Editing a minibinder against a Streptomyces acyl carrier protein

The target is an acyl carrier protein from an unclassified Streptomyces.

Target sequence: MSGEPDQYVPKMCEIWGAVLDSPVGPDDDFFTLGGDSLVAVEIEIQVEQRLGLEVDFADFFAAPTPRQLTVTAHARSGGGSQAGAGPGQP

Starting binder sequence: MSIKFSLKEKKKILEFMKKNGISDIDEENYEENAKYFYELAKELGGESGEKALKLFELLIEMKRAR

In silico complex, binder last:
């Protein structure tokens, strides 16, 4: 039952919650939560440092929830393979 | 093209924003924030500085899209 993105989602929520000083759920929208430019920068730094996942600023537009951002960032860190034959299955 | 910053660059951007009280960009503080991002670009220099100016444009687009 553990997928690689799923294990990061709780941690992503924790990072967002710490930066926003408010409880954050996996499907809460960054912009609805009151996220701003400073919050976005801080989250990106924390995600890269703590989770090792690469996040771009544009990702918040396309993937504005912790679940969505986790999936996007995890796919980018895994090389972005569409076939799914890549990094997870040697 | 996506704008990619190194971790070091992101940390410098964060410190600059906190130092200058930059937390949000909207119509009321647009000109003030443009001045701050111009100064940031001068501090970073080179490609890093150019990327910082593109970041400002992206952040404005984020606000307009909402």
């Amino acid at each position: 039952m553990s997928g690689e993105p799923d294990q990061y989602v709780p941690k992503m929520c924790e990072i967002w919650g710490a930066v926003l000083d408010s409880p954050v759920g996996p499907d809460d929208d960054f912009f609805t939560l009151g996220g701003d430019s400073l919050v976005a920068v801080e989250i990106e730094i924390q995600v890269e440092q703590r989770l090792g996942l690469e996040v771009d600023f544009a990702d918040f537009f396309a993937a504005p929830t912790p679940r969505q951002l986790t999936v996007t960032a995890h796919a980018r860190s895994g090389g972005g393979s569409q076939a799914g034959a890549g990094p997870g299955q040697p | 093209m996506s704008i990619k910053f190194s971790l070091k660059e992101k940390k410098k951007i964060l410190e600059f924003m906190k130092k200058n009280g930059i937390s949000d960009i909207d119509e009321e503080n647009y000109e003030e924030n443009a001045k701050y991002f111009y100064e940031l670009a001068k501090e970073l220099g080179g490609e890093s500085g150019e990327k910082a100016l593109k970041l400002f444009e992206l952040l404005i687009e984020m606000k307009r899209a909402r």

Every structure and binding outcome here is computed, and none is measured.

1. Problem: Could editing the binder's F to A at position 5 and L to M at position 58 tighten its hold? Solution: No, the predicted hold is looser, so the starting design remains the baseline. The loop loses its aromatic contact with target F57. M58 in helix 3 gains packing against target F57 and A58, apparently too little to compensate.

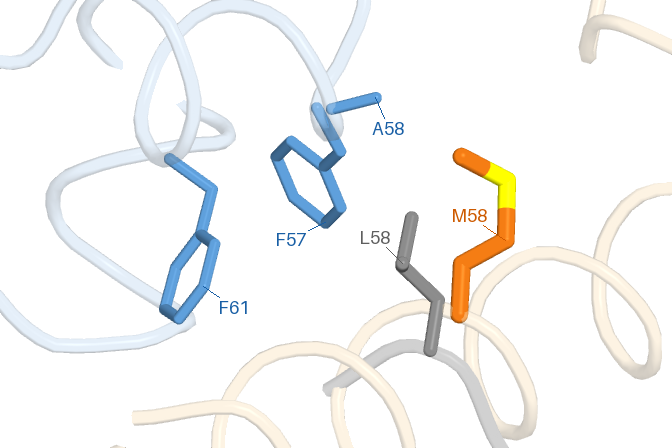
L to M at position 58, with the old side chain gray, the new one orange, and target F57, A58 and F61 blue. Here and below, any dashes link polar atoms that lie close in one sampled model; the text follows the consensus of the predictions, so the two can differ.

2. Problem: True or false: L to K at position 14 with K to R at position 63 strengthens binding. Solution: True, predicted binding improves, and this candidate becomes the baseline. In helix 1, K14 gives up target L38 but still lies against V41 and I45, and it takes over binder K18's salt bridge to target E42. Lysine's hydrocarbon stem and charged tip plausibly suit this acid-edged hydrophobic patch. R63 makes no lasting contact, though it may contribute.

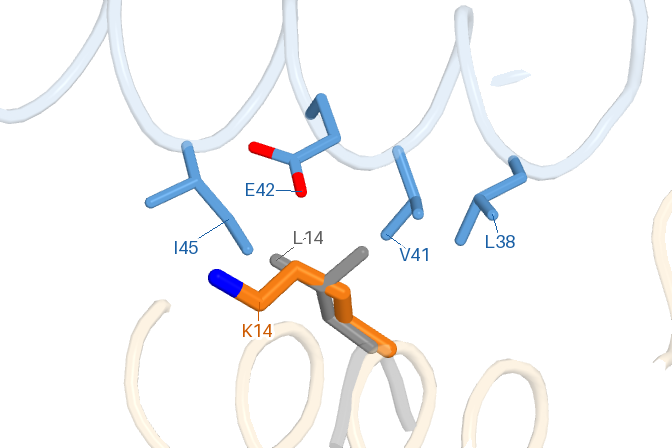
L to K at position 14, beside target L38, V41, E42 and I45.

3. Problem: Is complex formation favoured or disfavoured by I to Y at position 3, K to R at 14, A to Y at 65 and R to S at 66? Solution: Disfavoured, in the prediction. The first three positions keep their contacts. S66 still touches target F31 but loses arginine's packing with G34 and hydrogen bond to the G35 backbone, the likeliest cost.

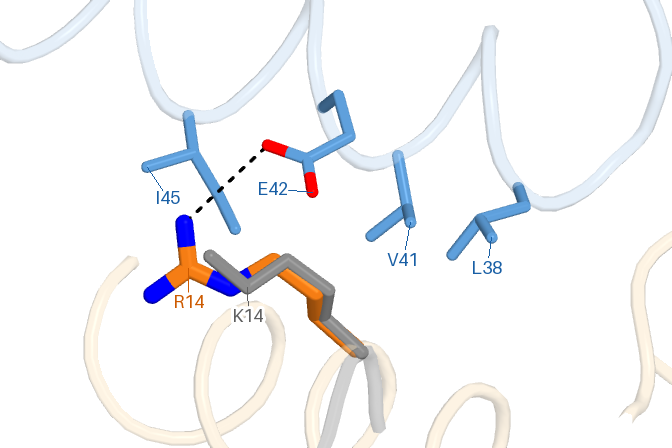
K to R at position 14, beside target L38, V41, E42 and I45.

4. Problem: How do K to R at position 18 and A to G at position 65 affect the bound state? Solution: The modelled bound state is destabilised. R18 meets target L38 as lysine does, but G65 loses target F31 and F61, and binder E61 and M62 also shed aromatic contacts. Flexible glycine may loosen the end of helix 3.

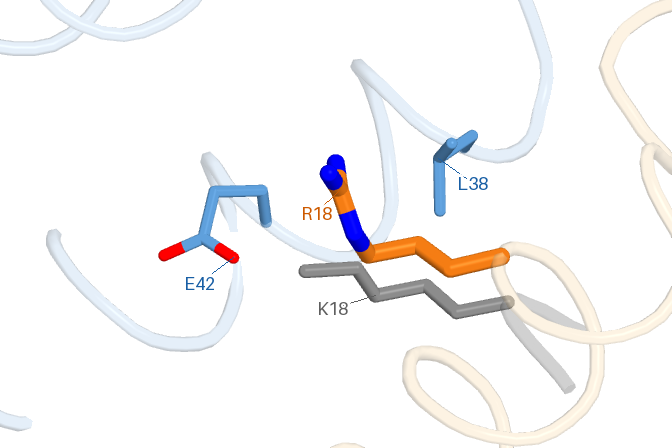
K to R at position 18, near target L38 and E42.

5. Problem: Is a candidate with L to M at position 7, L to G at 58 and M to F at 62 an upgrade or a downgrade? Solution: A large predicted downgrade. No reliable complex emerges, so the new contacts are unknown. In the baseline, L7 rests on target I45, E48 and Q49, while binder L58 and M62 together touch five target phenylalanines. Removing one side chain and enlarging the other may spoil that fit.

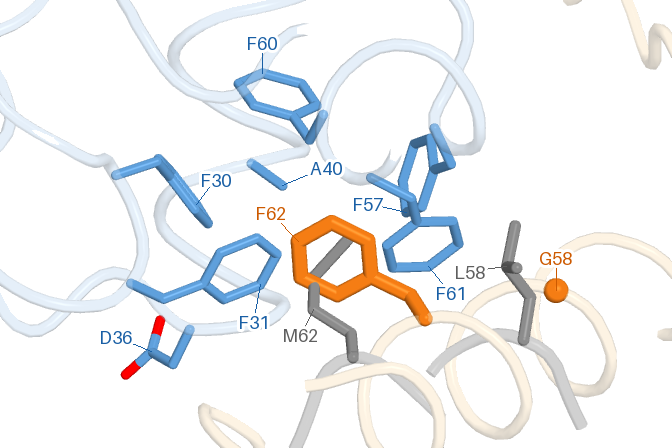
M to F at position 62 and L to G at 58, with target residues including F30, F31, F57, F60 and F61.

6. Problem: Good or bad for binding: K to Y at position 14, S to R at 23 and R to Q at 66? Solution: Bad, as computed. Y14 packs more broadly but trades the salt bridge with target E42 for a hydrogen bond, and Q66 lets go of target F31, G34 and G35. These losses seem to outweigh R23's added backbone hydrogen bond to target L38.

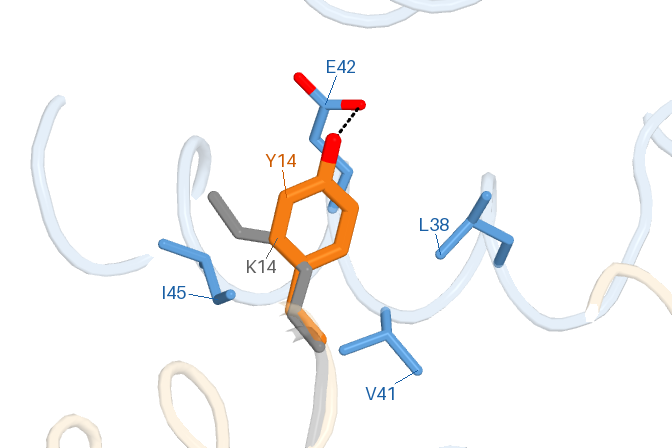
K to Y at position 14, beside target L38, V41, E42 and I45.

7. Problem: Could K to L at position 14, M to A at 17, I to V at 22 and S to L at 23 give a tighter hold? Solution: No, the predicted hold is far looser, and the binder cannot be placed with confidence. Leucine cannot keep K14's salt bridge, and the other edits all alter residues facing target S37 and L38. Losing M17's packing is one plausible cause.

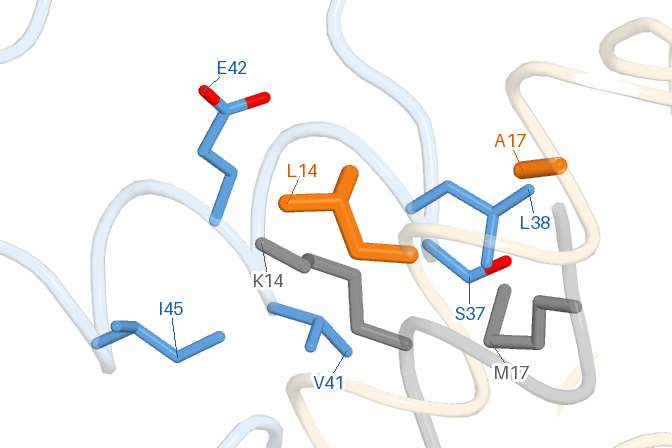
K to L at position 14 and M to A at 17, with target S37, L38, V41, E42 and I45.

8. Problem: True or false: K to D at position 11, D to T at 24, L to M at 58 and E to K at 61 strengthen binding. Solution: False; predicted binding gets much weaker. D11 only grazes target I45, where lysine packs, and positions 58 and 61 disengage from the patch around target F61. T24 removes a like-charge pairing with target D36, but any benefit is outweighed.

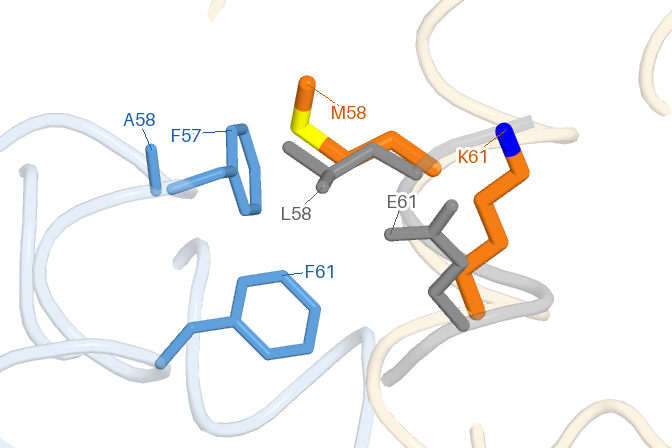
L to M at position 58 and E to K at 61, with target F57, A58 and F61.

9. Problem: Do D to E at position 24 and A to L at position 65 favour or disfavour complex formation? Solution: They are predicted to disfavour it. E24 leaves a negative charge beside target D36. L65 keeps target F61 but loses F31, while binder M62 loses target A40 and F60, suggesting that helix 3 seats less well.

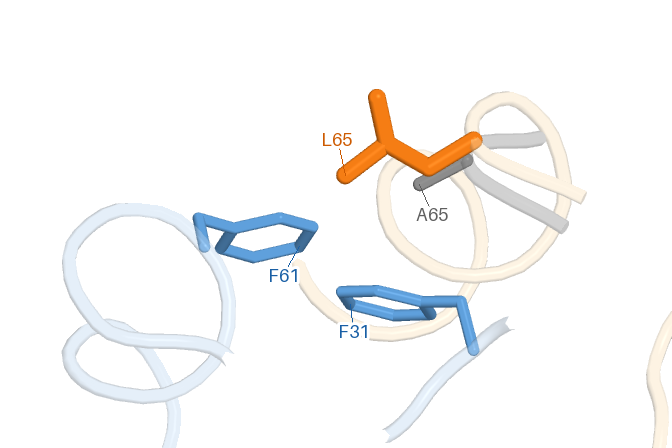
A to L at position 65, near target F31 and F61.

10. Problem: How would you characterise the impact of M to F at position 17, L to M at 58 and A to V at 65? Solution: The modelled bound state is essentially unaltered, and the baseline stays. F17 adds target V41 to S37 and L38, whereas M58 loses target F61 and V65 loses steady contact altogether. Gains and losses may cancel.

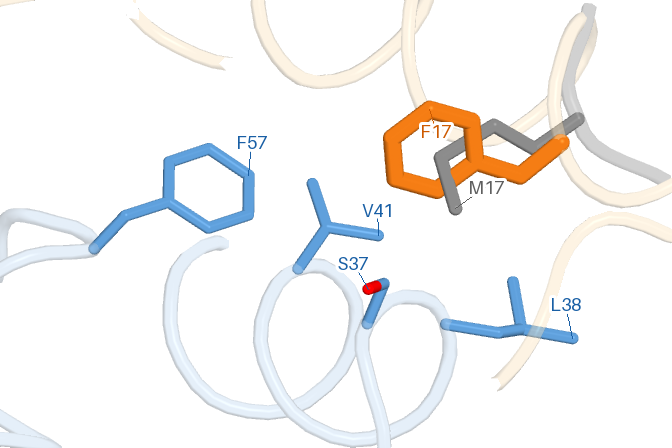
M to F at position 17, with target S37, L38, V41 and F57.

11. Problem: Should K to E at position 10, L to D at 59 and R to K at 66 count as an upgrade or a downgrade? Solution: A large predicted downgrade, with no trustworthy bound arrangement. Baseline K10 forms salt bridges with target E44 and E48 and a hydrogen bond to the V55 backbone, so glutamate would probably be repelled. D59 also puts a charge where leucine meets target F57, and K66 may not reproduce arginine's contacts.

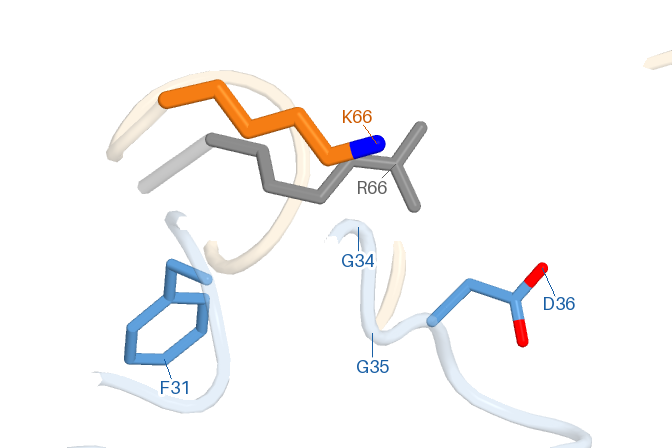
R to K at position 66, with target F31, G34, G35 and D36.

12. Problem: Good or bad for binding: S to K at position 23, Y to L at 36 and L to M at 59? Solution: Good, by prediction, and all three enter the baseline. K23 makes backbone-to-backbone hydrogen bonds with target L38 as well as S37, and binder D24 gains a bond to the target's S37 backbone. M59 keeps leucine's partners, and L36 lies off the interface. A better-seated loop may outweigh packing lost elsewhere, including binder F5 against target F57.

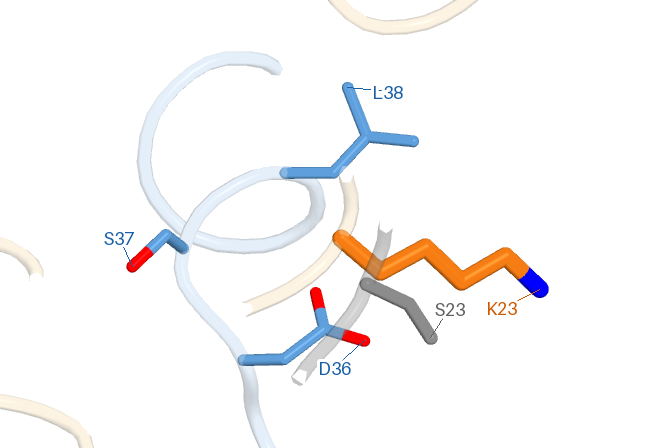
S to K at position 23, beside target D36, S37 and L38.

13. Problem: Could I to V at position 3, K to R at 4, Y to R at 30 and K to R at 51 tighten the hold? Solution: Yes, the predicted hold is tighter, making this candidate the baseline. R4 keeps the salt bridge to target E54 and adds packing against D56 and R76, despite the latter's like charge. V3 only brushes the target, and R30 and R51 make no stable contact. R4 is the visible change, but its effect is not isolated.

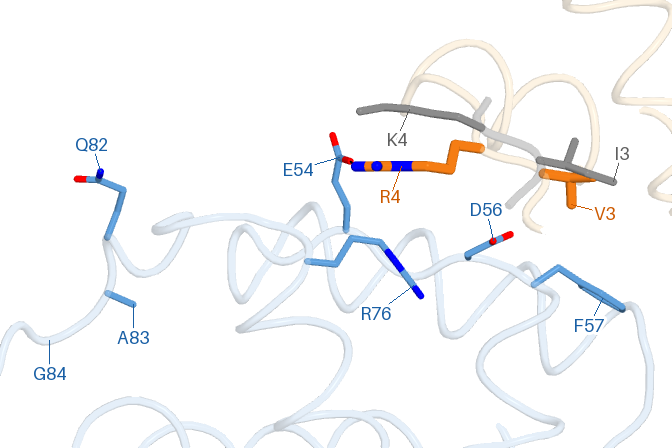
K to R at position 4 and I to V at 3, with target residues including E54, D56, F57 and R76.

14. Problem: True or false: K to E at position 8, L to V at 58 and R to Q at 66 strengthen binding. Solution: False; computed binding gets weaker. Position 8 has no steady contact either way. The shorter V58 keeps target F57 but loses A58 and F61, and Q66 keeps target F31 but loses G34. Thinner packing probably explains the decline.

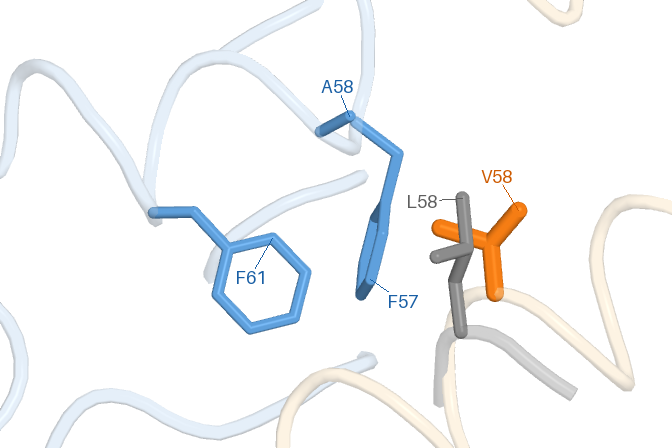
L to V at position 58, beside target F57, A58 and F61.

15. Problem: Is complex formation favoured or disfavoured by just L to V at position 58 and R to Q at position 66? Solution: Disfavoured in the model, so this pair is costly even without the edit at position 8. V58 again misses target F61, Q66 misses target G34, and binder M62 loses target A40 and F60.

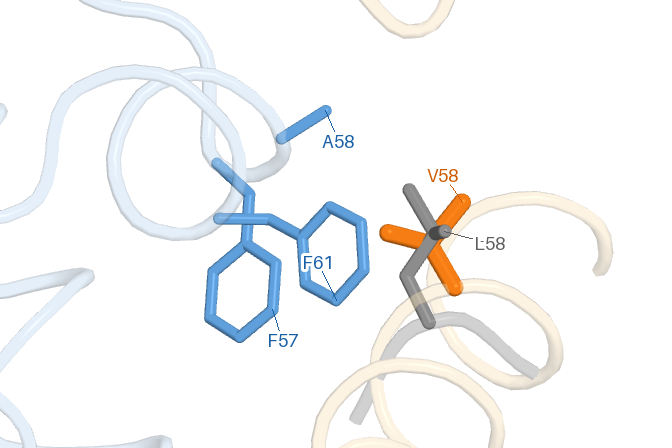
L to V at position 58, with target F57, A58 and F61.

16. Problem: What do I to V at position 25 and R to Q at position 66 do to the bound state? Solution: It is predicted to be destabilised. Neither residue at position 25 steadily touches the target, while Q66 again loses target G34. This points to the loss of arginine, although V25 could affect the binder's own loop.

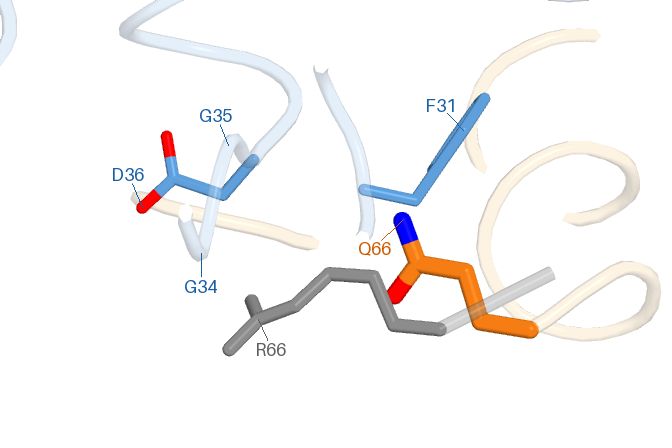
R to Q at position 66, with target F31, G34, G35 and D36.

17. Problem: Is a candidate with R to S at position 4 and K to E at position 18 an upgrade or a downgrade? Solution: Essentially a lateral move in predicted binding, so the baseline stays. S4 loses the salt bridge to target E54 and merely skims D56. E18 still rests on target L38 but sits near the like-charged E42. Binder D24 gains a hydrogen bond to target S37, yet the contacts do not fully explain the tolerance.

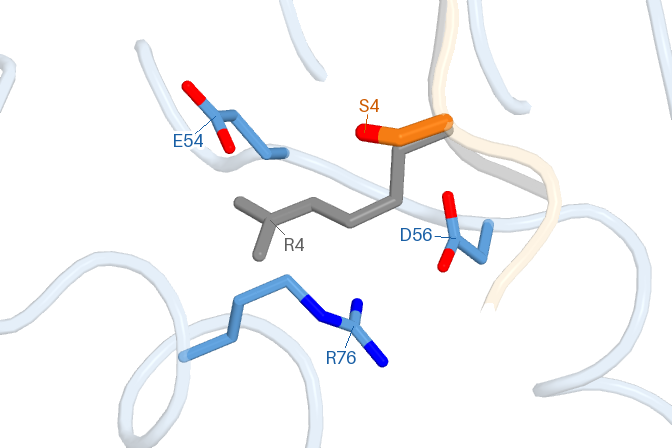
R to S at position 4, near target E54, D56 and R76.

The best design overall is candidate 13, which also carries the edits of candidates 2 and 12 and is predicted to bind far better than the start.

Final binder sequence: MSVRFSLKEKKKIKEFMKKNGIKDIDEENREENAKLFYELAKELGGESGERALKLFELMIEMRRAR

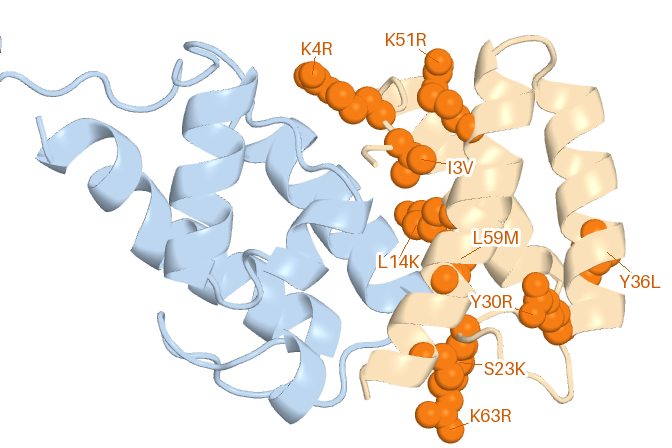
The final complex, with the target pale blue, the binder pale orange and side chains that differ from the start as orange spheres.

The predictions favour a binder whose first helix pairs hydrophobic packing with positive charge: L7 and M17 against target I45 and L38 respectively, K10 against target E44 and E48, and K14 against target E42. They also favour a loop at positions 23 and 24 that hydrogen-bonds to the backbone of target S37 and L38. The target's phenylalanine patch appears to suit nonpolar side chains at binder L55, L58, M59 and M62, a small alanine at 65, and arginine at 66 reaching target F31 and G34.

Because the edits come in groups, the cautions are inferences. The predictions argue against replacing R66, shortening L58 or M17, putting an aromatic ring at 62, using glycine or a large residue at 65, and placing acids at 10, 11 or 59. Positions 4 and 18 appear more forgiving.